Fitting a nanobody to a NIPSNAP family protein

How does a binder grip a surface where oily side chains lie among charged ones? Covering a nonpolar group releases water, but covering a charge strips away water that a polar partner must replace. The helices and strands of this site, on a NIPSNAP family protein from Actinomycetes, present both kinds of chemistry. All structures and outcomes here are computed predictions, and none comes from an experiment.

Target sequence: MFYEIRRENGFPGKGDDLARSMADQVIPVHEANGMTVLGSFRIPDEDAVVWIRRFTSVAEKVEILEAVHESAEWQGIEEAVAGVVKNSETTRLEALPGSALQ

Starting nanobody: QVQLQESGGGSVQAGGSLRLSCVASGSISRIFLMDWYRQAPGKQRELVAGINRYRYTDYGDFVKGRFTISRDNAKNTVYLQMDSLKPEDTAVYYCAALPSIFDDPNDLYWGHGTQVTVSS

Computed backbone of the complex, before any changes:
């Protein structure tokens, strides 16, 4: 069991578009393909969105991401997403003892 | 499964130009992001330029309009036109690929690199 915190950095001025795309399209497509998304957040005053994902294993992560990329829903939105997401950062996390998220 | 092969490196005088090419091959034909990085001896690898499949681009701050990235999706090839070269541009230039937009950016596919040397 591990978590990922991802920061999606949008193109300058695209932060509102990025947040809408993440909330309305990207995250729902990932959840529909089995991803556990614990939360998503707009960073105030930046063109960025942070979201937190949970996986039982690296194998599960690979399977879920492959299913997303093969889905018609993803292929139908990929170009629009590419116009708002500039780059991304990923940090792997493991729960501390006593964390409410285990 | 992506293999990347750079070409076009070499030696040039300050103020000169070079054009780098990188061809992607392998079992993955739809590559979302193709980047150029560089690494000088004793320095960390740094982004020079990136271009996605839909031709949105990003450039490192040090580029300041001197370099232009482009790609040919039909040939799975990315190009870096480098103009007004300076001695500080001397480095090994690496091609990198991210097959899908939400793949882990820490797990890029890398080419073998091509040396660029700029003499004063």

Numbering runs sequentially along each chain, without an antibody scheme. Mutations are always in the binder, whose binding loops are CDR1, CDR2 and CDR3. Each design is built on and compared with the working design, the best so far, which is initially the starting nanobody.

Problem. Does pairing Asp58→Gly in CDR2 with Phe102→Asn in CDR3 compromise binding?

Solution. Yes, predicted binding falls sharply, and no reliable complex emerges. Asp58 forms a salt bridge with target Lys86, while Phe102 nestles among target Glu8, Val26, His30, Trp74 and Val81. Glycine removes the charge and asparagine puts a polar amide in a largely nonpolar hollow; either could be responsible.

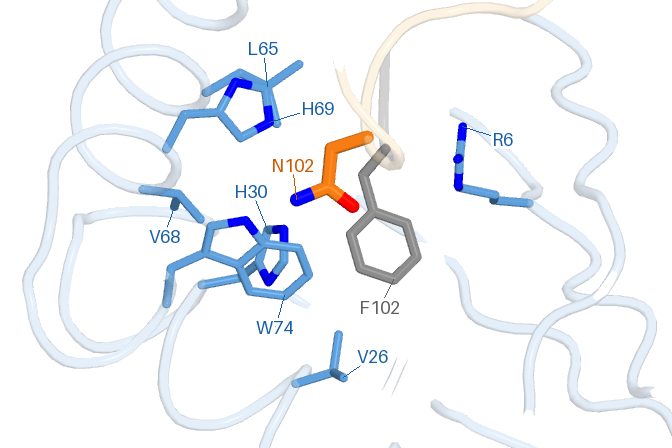
Phe102→Asn near target Val26, His30 and Trp74, with the old side chain gray, the new one orange and target residues blue. Each close-up shows one of several predicted models, with close polar atoms joined by dashes; the text counts only contacts that most of the models share.

Problem. In what direction, if any, would Phe32→Asp in CDR1 and Asp58→Gly move binding?

Solution. Steeply downward, the model predicts, leaving the binder's placement uncertain. Phe32 rests on target Ala82, whose methyl group offers a carboxylate nothing, and target Glu78 nearby could repel it. The Lys86 salt bridge is again forfeited.

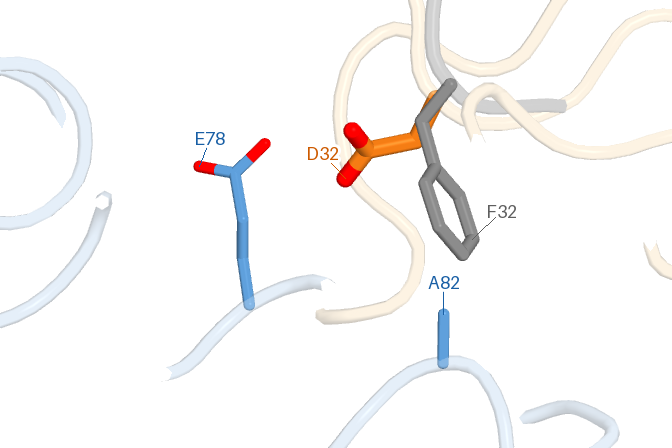
Phe32→Asp near target Glu78 and Ala82.

Problem. What verdict would you give Tyr54→Gly in CDR2 with Phe102→Arg?

Solution. Strongly unfavourable in the prediction, with no dependable docking. Tyr54 hydrogen-bonds to target Glu78 and lies across Glu78, Glu79 and Ala82, which glycine cannot imitate. Arginine meanwhile brings a positive charge toward the hollow, close to target Arg6.

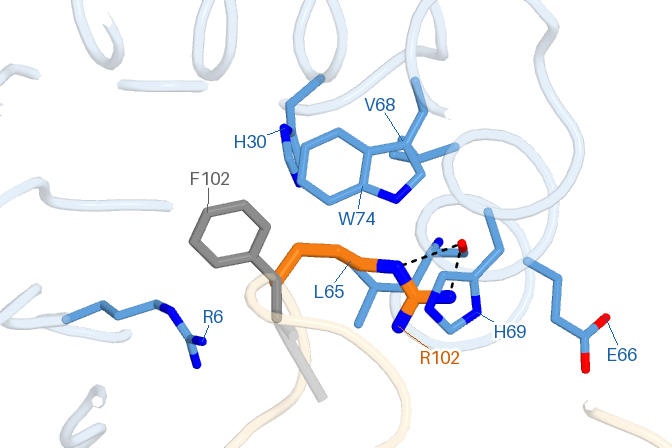
Phe102→Arg near target Arg6, His30 and Trp74.

Problem. Do Ile101→Val and Phe102→Gln, neighbours in CDR3, weaken binding?

Solution. Yes, predicted binding weakens and the arrangement becomes doubtful. Ile101 touches target Trp74, Val81 and Val85. Valine shortens its reach and glutamine makes position 102 polar, so the loop probably covers this nonpolar patch less well.

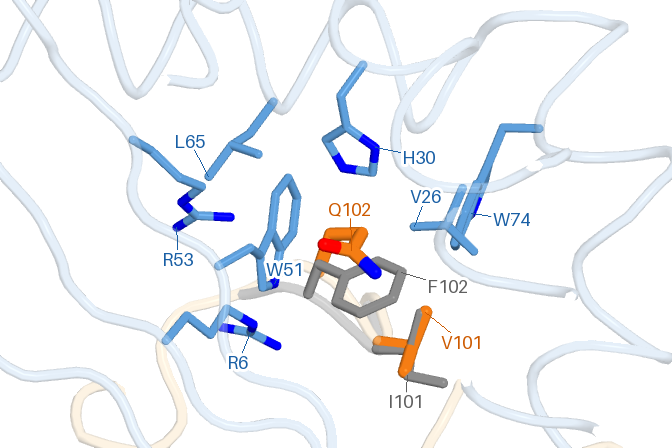
Ile101→Val and Phe102→Gln near target Val26, His30 and Trp74.

Problem. State whether Ser100→Asn with Ile101→Arg, both in CDR3, is favourable or unfavourable for binding.

Solution. Unfavourable, as computed, and no trustworthy fit is found. Ser100 sits against target His69, where the effect of asparagine is unclear. The likelier trouble is arginine, since the tryptophan and valines around Ile101 cannot neutralise its charge.

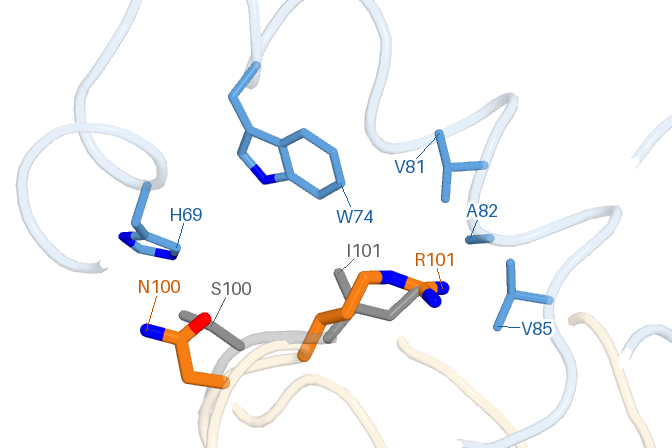
Ser100→Asn and Ile101→Arg near target His69, Trp74 and Val81.

Problem. For the CDR2 variant Asn52→Leu with Thr57→Gln, indicate the direction of any change in binding.

Solution. Downward: predicted binding deteriorates and the complex is poorly defined. Asn52 only grazes target Ala82, and Thr57 only brushes target Phe11. Such faint contacts do not explain the loss, though the loop's shape may be disturbed.

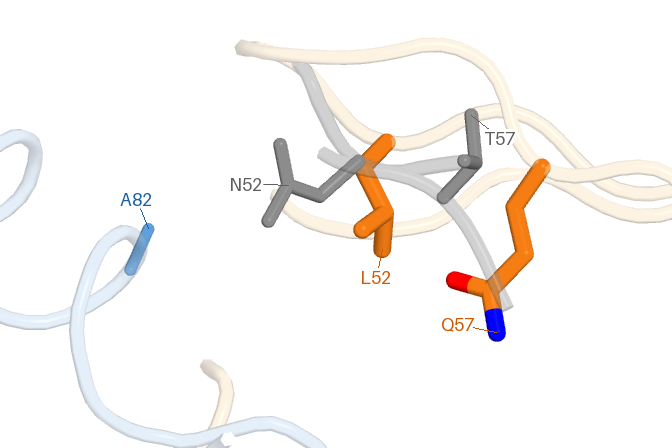
Asn52→Leu and Thr57→Gln near target Ala82.

Problem. Do Asn52→Glu and, in CDR3, Asn106→Gln compromise binding?

Solution. No, the prediction roughly matches the working design, which we keep. Neither new side chain holds a lasting contact, and the hydrogen bond from Asn106 to the backbone of target Thr90 disappears. Binder Phe32 and Ser100 also lose their packing. Perhaps in compensation, binder Ile28 meets target His69 and binder Ser29 hydrogen-bonds to target Glu70.

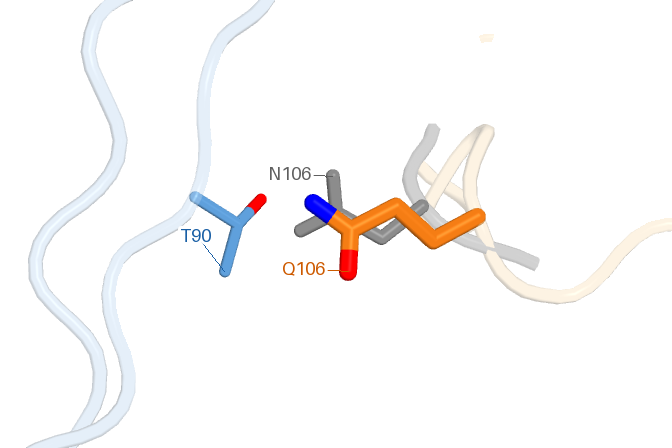
Asn106→Gln near target Thr90.

Problem. Which way, if either, would Asp58→Glu and Ser100→Arg move binding?

Solution. Upward, by a large predicted margin, and this becomes the working design. Glu58, longer by a methylene, keeps the salt bridge to target Lys86 and adds a hydrogen bond to target Asn87. Arg100 lies against target His69, as serine did. Elsewhere, the backbone of binder Phe102 bonds to target Arg6, and binder Pro105 settles on target Ser88. The mutations arrive together, so neither can claim the gain alone.

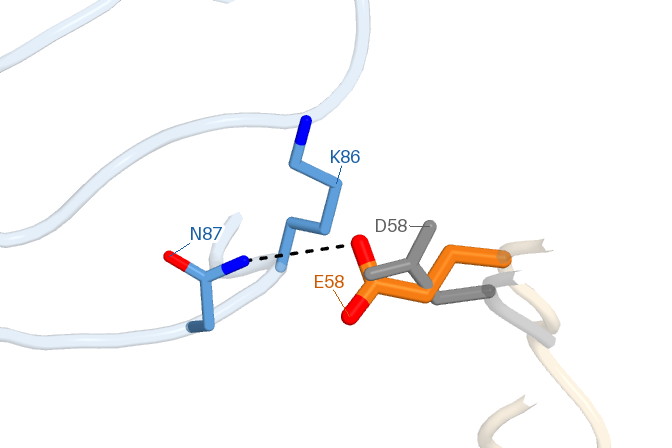
Asp58→Glu near target Lys86 and Asn87.

Problem. What is your verdict on Glu58→Asp with Asp103→Ser in CDR3?

Solution. Neutral; predicted binding is about flat, and the working design stands. Asp58 loses the salt bridge but still touches target Lys86 and bonds to Asn87. Position 103 holds target Arg6 through its backbone, which serine does equally well. Glutamate's extra length therefore seems dispensable, although shifting contacts at binder Ile101 and Phe102 cloud the comparison.

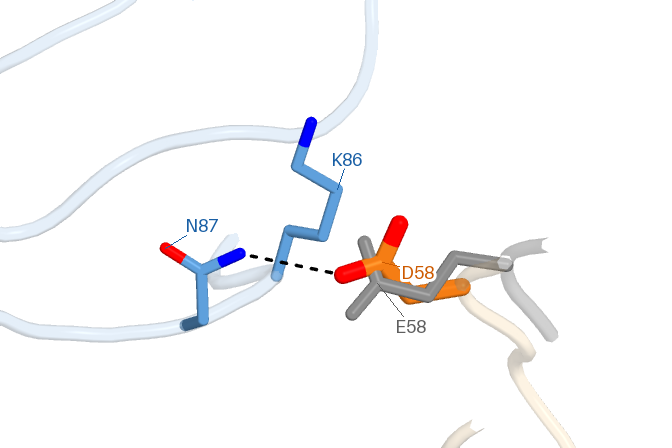
Glu58→Asp near target Lys86 and Asn87.

Problem. Does Arg30→Thr in CDR1 with Phe102→Trp weaken binding?

Solution. No, modelled binding looks essentially unaffected, so neither mutation is adopted. Threonine gives up the salt bridge from Arg30 to target Glu78. Tryptophan occupies the same hollow as phenylalanine and also engages target His69, while binder Asp103 loses its bond to target Arg6. The hollow apparently tolerates a larger ring, though gains and losses may be cancelling.

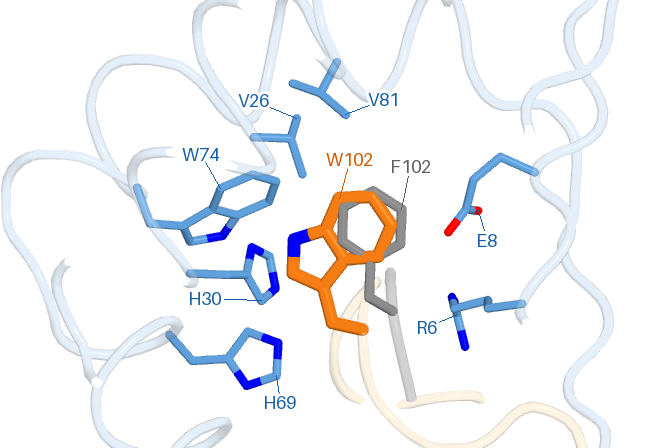
Phe102→Trp near target Arg6, His30, His69 and Trp74.

Problem. Is Tyr54→Gly with Tyr56→Phe, both in CDR2, favourable or unfavourable?

Solution. Very unfavourable, by prediction. Gly54 loses the grip on target Glu78 and Glu79 and scarcely reaches Ala82. Tyr56 spans target Phe11, Ala82 and Gly83, but phenylalanine retains only Phe11. Binder Arg30 finds new bonds to target His69, which seem a poor exchange for CDR2's hold on the helix.

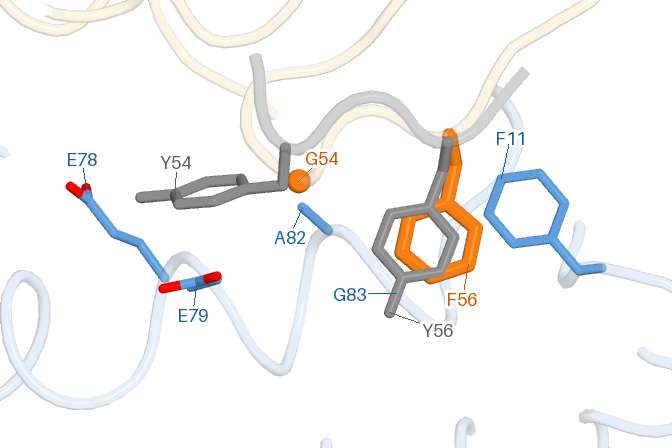
Tyr54→Gly and Tyr56→Phe near target Phe11, Glu78 and Ala82.

Problem. For Tyr56→Ala with Pro105→Ala in CDR3, indicate the direction of any change in binding.

Solution. Downward, the model says, and the binder shifts position. Ala56 no longer reaches target Phe11, Ala82 or Gly83, and Ala105 abandons proline's seat on target Ser88 and Glu89. Binder Tyr54 also slips off target Ala82, and binder Glu58 off target Lys86, suggesting that one or both rings help to position their neighbours.

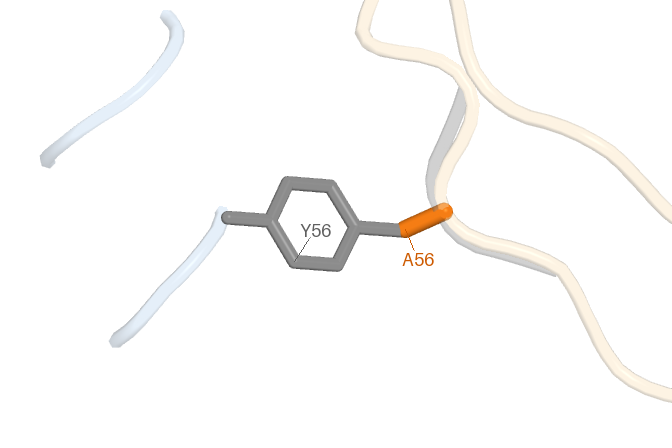
Tyr56→Ala, with the old binder laid onto the new pose and no target residue close enough to draw.

Problem. Do Tyr54→Arg and Tyr56→Val compromise binding?

Solution. Yes, severely in the prediction, and no convincing complex remains. Arginine might in principle pair with target Glu78 or Glu79, but both flat rings are gone from around target Ala82, and valine is probably too short to reach target Phe11. Complementary charge does not appear to make up for that packing.

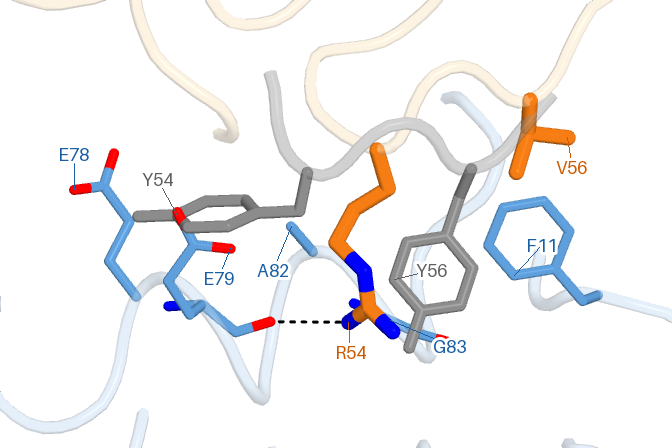
Tyr54→Arg and Tyr56→Val near target Phe11, Glu78, Glu79 and Ala82.

Problem. In what direction, if any, would Phe102→Val and Leu108→Gln in CDR3 move binding?

Solution. Upward in the model, and both enter the working design. Valine trades the ring's broad contacts for a compact fit against target Leu65 and Trp74. Position 108 has no persistent target contact before or after. The backbone of binder Ile101 now bonds to target Arg6, and binder Asp104 pairs with target Lys61, though binder Arg30 loses its salt bridge. A smaller nonpolar residue may let the loop seat better, but an indirect contribution from Gln108 remains possible.

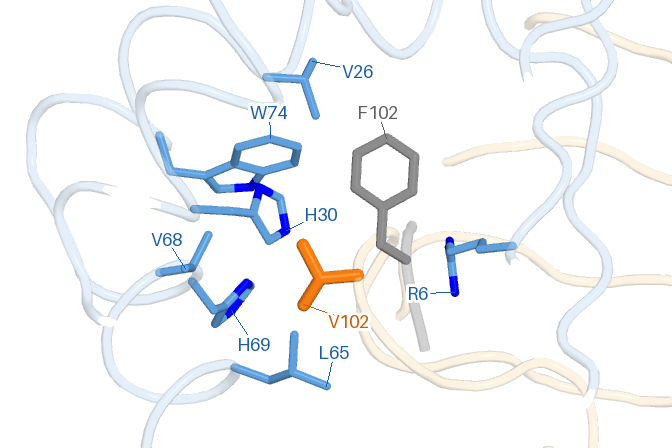
Phe102→Val near target Arg6, Leu65 and Trp74.

Problem. What verdict would you give Tyr56→Trp with Glu58→Gln?

Solution. Unfavourable; predicted binding drops a long way, with no secure placement. Tryptophan may be too bulky for tyrosine's berth on target Phe11, Ala82 and Gly83. Glutamine can still form hydrogen bonds, but lacks the charge that attracts target Lys86.

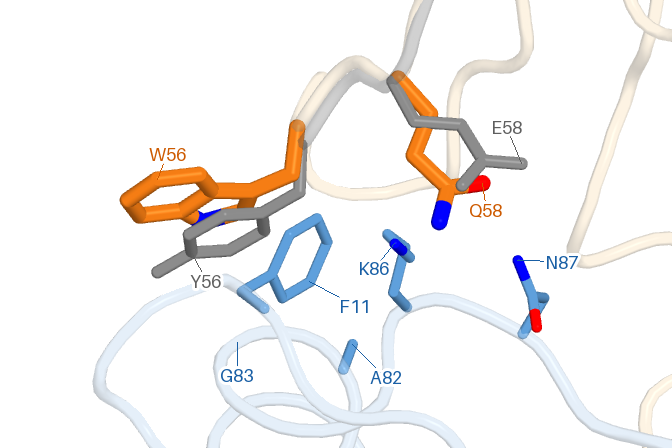
Tyr56→Trp and Glu58→Gln laid onto the earlier design's pose, near target Phe11, Lys86 and Asn87.

Problem. Does Arg53→Ser in CDR2 with Ile101→Leu weaken binding?

Solution. No, it strengthens predicted binding, and we carry both forward. Serine surrenders the salt bridge between binder Arg53 and target Glu78. Leu101 keeps the backbone bond to target Arg6 and extends its packing from Trp74 to Val81 and Ala82. Leucine branches farther from the backbone than isoleucine, and the improved fit plausibly outweighs the lost ion pair.

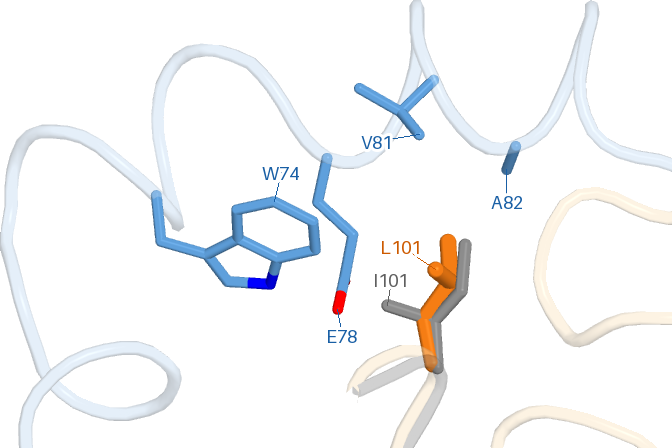
Ile101→Leu near target Trp74, Val81 and Ala82.

Problem. State whether Arg100→Asp with Val102→Gln is favourable or unfavourable.

Solution. Markedly unfavourable, as modelled. Asp100 gains a hydrogen bond to target His69 but brings its negative charge close to target Glu78. Gln102 bonds to target His30 and still touches Trp74, yet leaves Leu65, while binder Leu101 loses target Ala82. The new hydrogen bonds probably cannot repay the repulsion and the cost of burying polar groups.

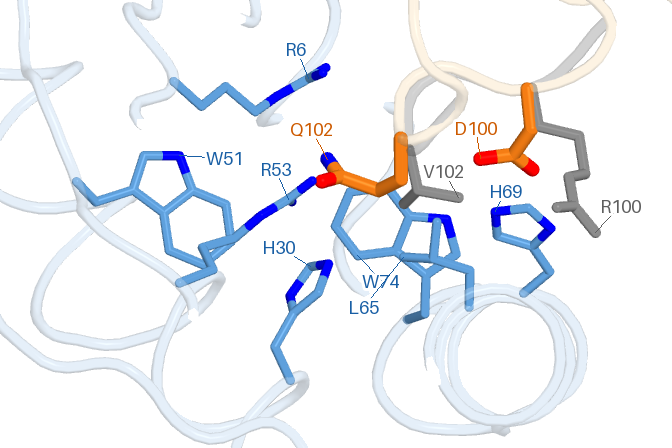
Arg100→Asp and Val102→Gln near target His30, His69 and Trp74.

Problem. For Tyr54→Asn with Thr57→Pro, indicate the direction of any change in binding.

Solution. Downward: predicted binding deteriorates greatly, and the model cannot settle on a complex. Asparagine offers hydrogen bonding but no ring to lay over target Glu78, Glu79 and Ala82. Thr57 hardly meets target Phe11, so any harm from proline more likely comes from constraining the backbone.

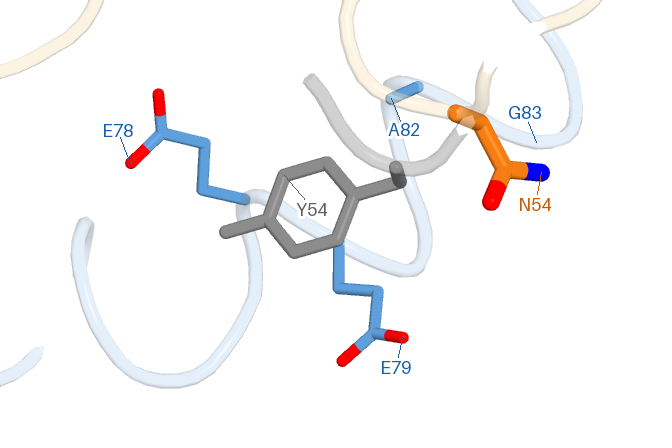
Tyr54→Asn near target Glu78, Glu79 and Ala82.

Problem. Do Arg100→Ile and Asn106→Met compromise binding?

Solution. Yes, the predicted loss is large and the docking unreliable. Isoleucine replaces a long, positive side chain at target His69, in a neighbourhood that includes target Glu66 and Glu78. Methionine cannot reproduce the hydrogen bond to the backbone of target Thr90. An earlier design loses that bond at no net cost, which points tentatively toward position 100.

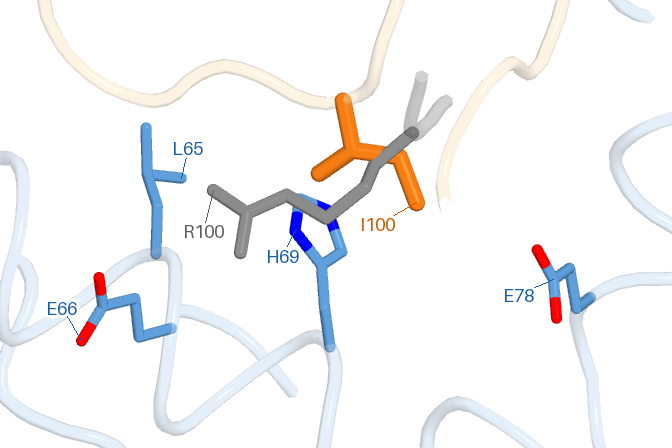
Arg100→Ile near target Glu66, His69 and Glu78.

The best design overall carries Arg53→Ser, Asp58→Glu, Ser100→Arg, Ile101→Leu, Phe102→Val and Leu108→Gln. It is predicted to bind far better than the starting nanobody, with a confidently modelled interface.

Final sequence: QVQLQESGGGSVQAGGSLRLSCVASGSISRIFLMDWYRQAPGKQRELVAGINSYRYTEYGDFVKGRFTISRDNAKNTVYLQMDSLKPEDTAVYYCAALPRLVDDPNDQYWGHGTQVTVSS

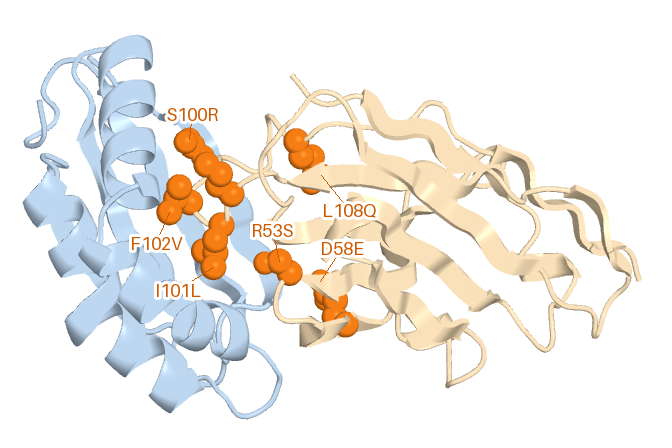
The whole final complex, with the target pale blue, the binder pale orange and side chains that differ from the start as orange spheres.

What does this target want from a binder? Because mutations come in pairs, each preference is an inference. The predictions favour nonpolar side chains at the centre of CDR3: leucine at 101 against target Trp74, Val81 and Ala82, and valine at 102 against target Leu65 and Trp74, where aromatic rings are also tolerated. In CDR2 they favour tyrosines at 54 and 56, covering the target's helix from Glu78 to Gly83 and its Phe11.

Around that core, the predictions favour an acidic residue at binder position 58 beside target Lys86 and Asn87, and arginine at 100 against target His69. Backbone bonds to target Arg6 and the salt bridge from binder Asp104 to target Lys61 round out the hold, whereas salt bridges to target Glu78 appear expendable. They argue against polar or charged side chains at binder positions 101 and 102, aspartate or isoleucine at 100, removing the charge at 58, and replacing either tyrosine.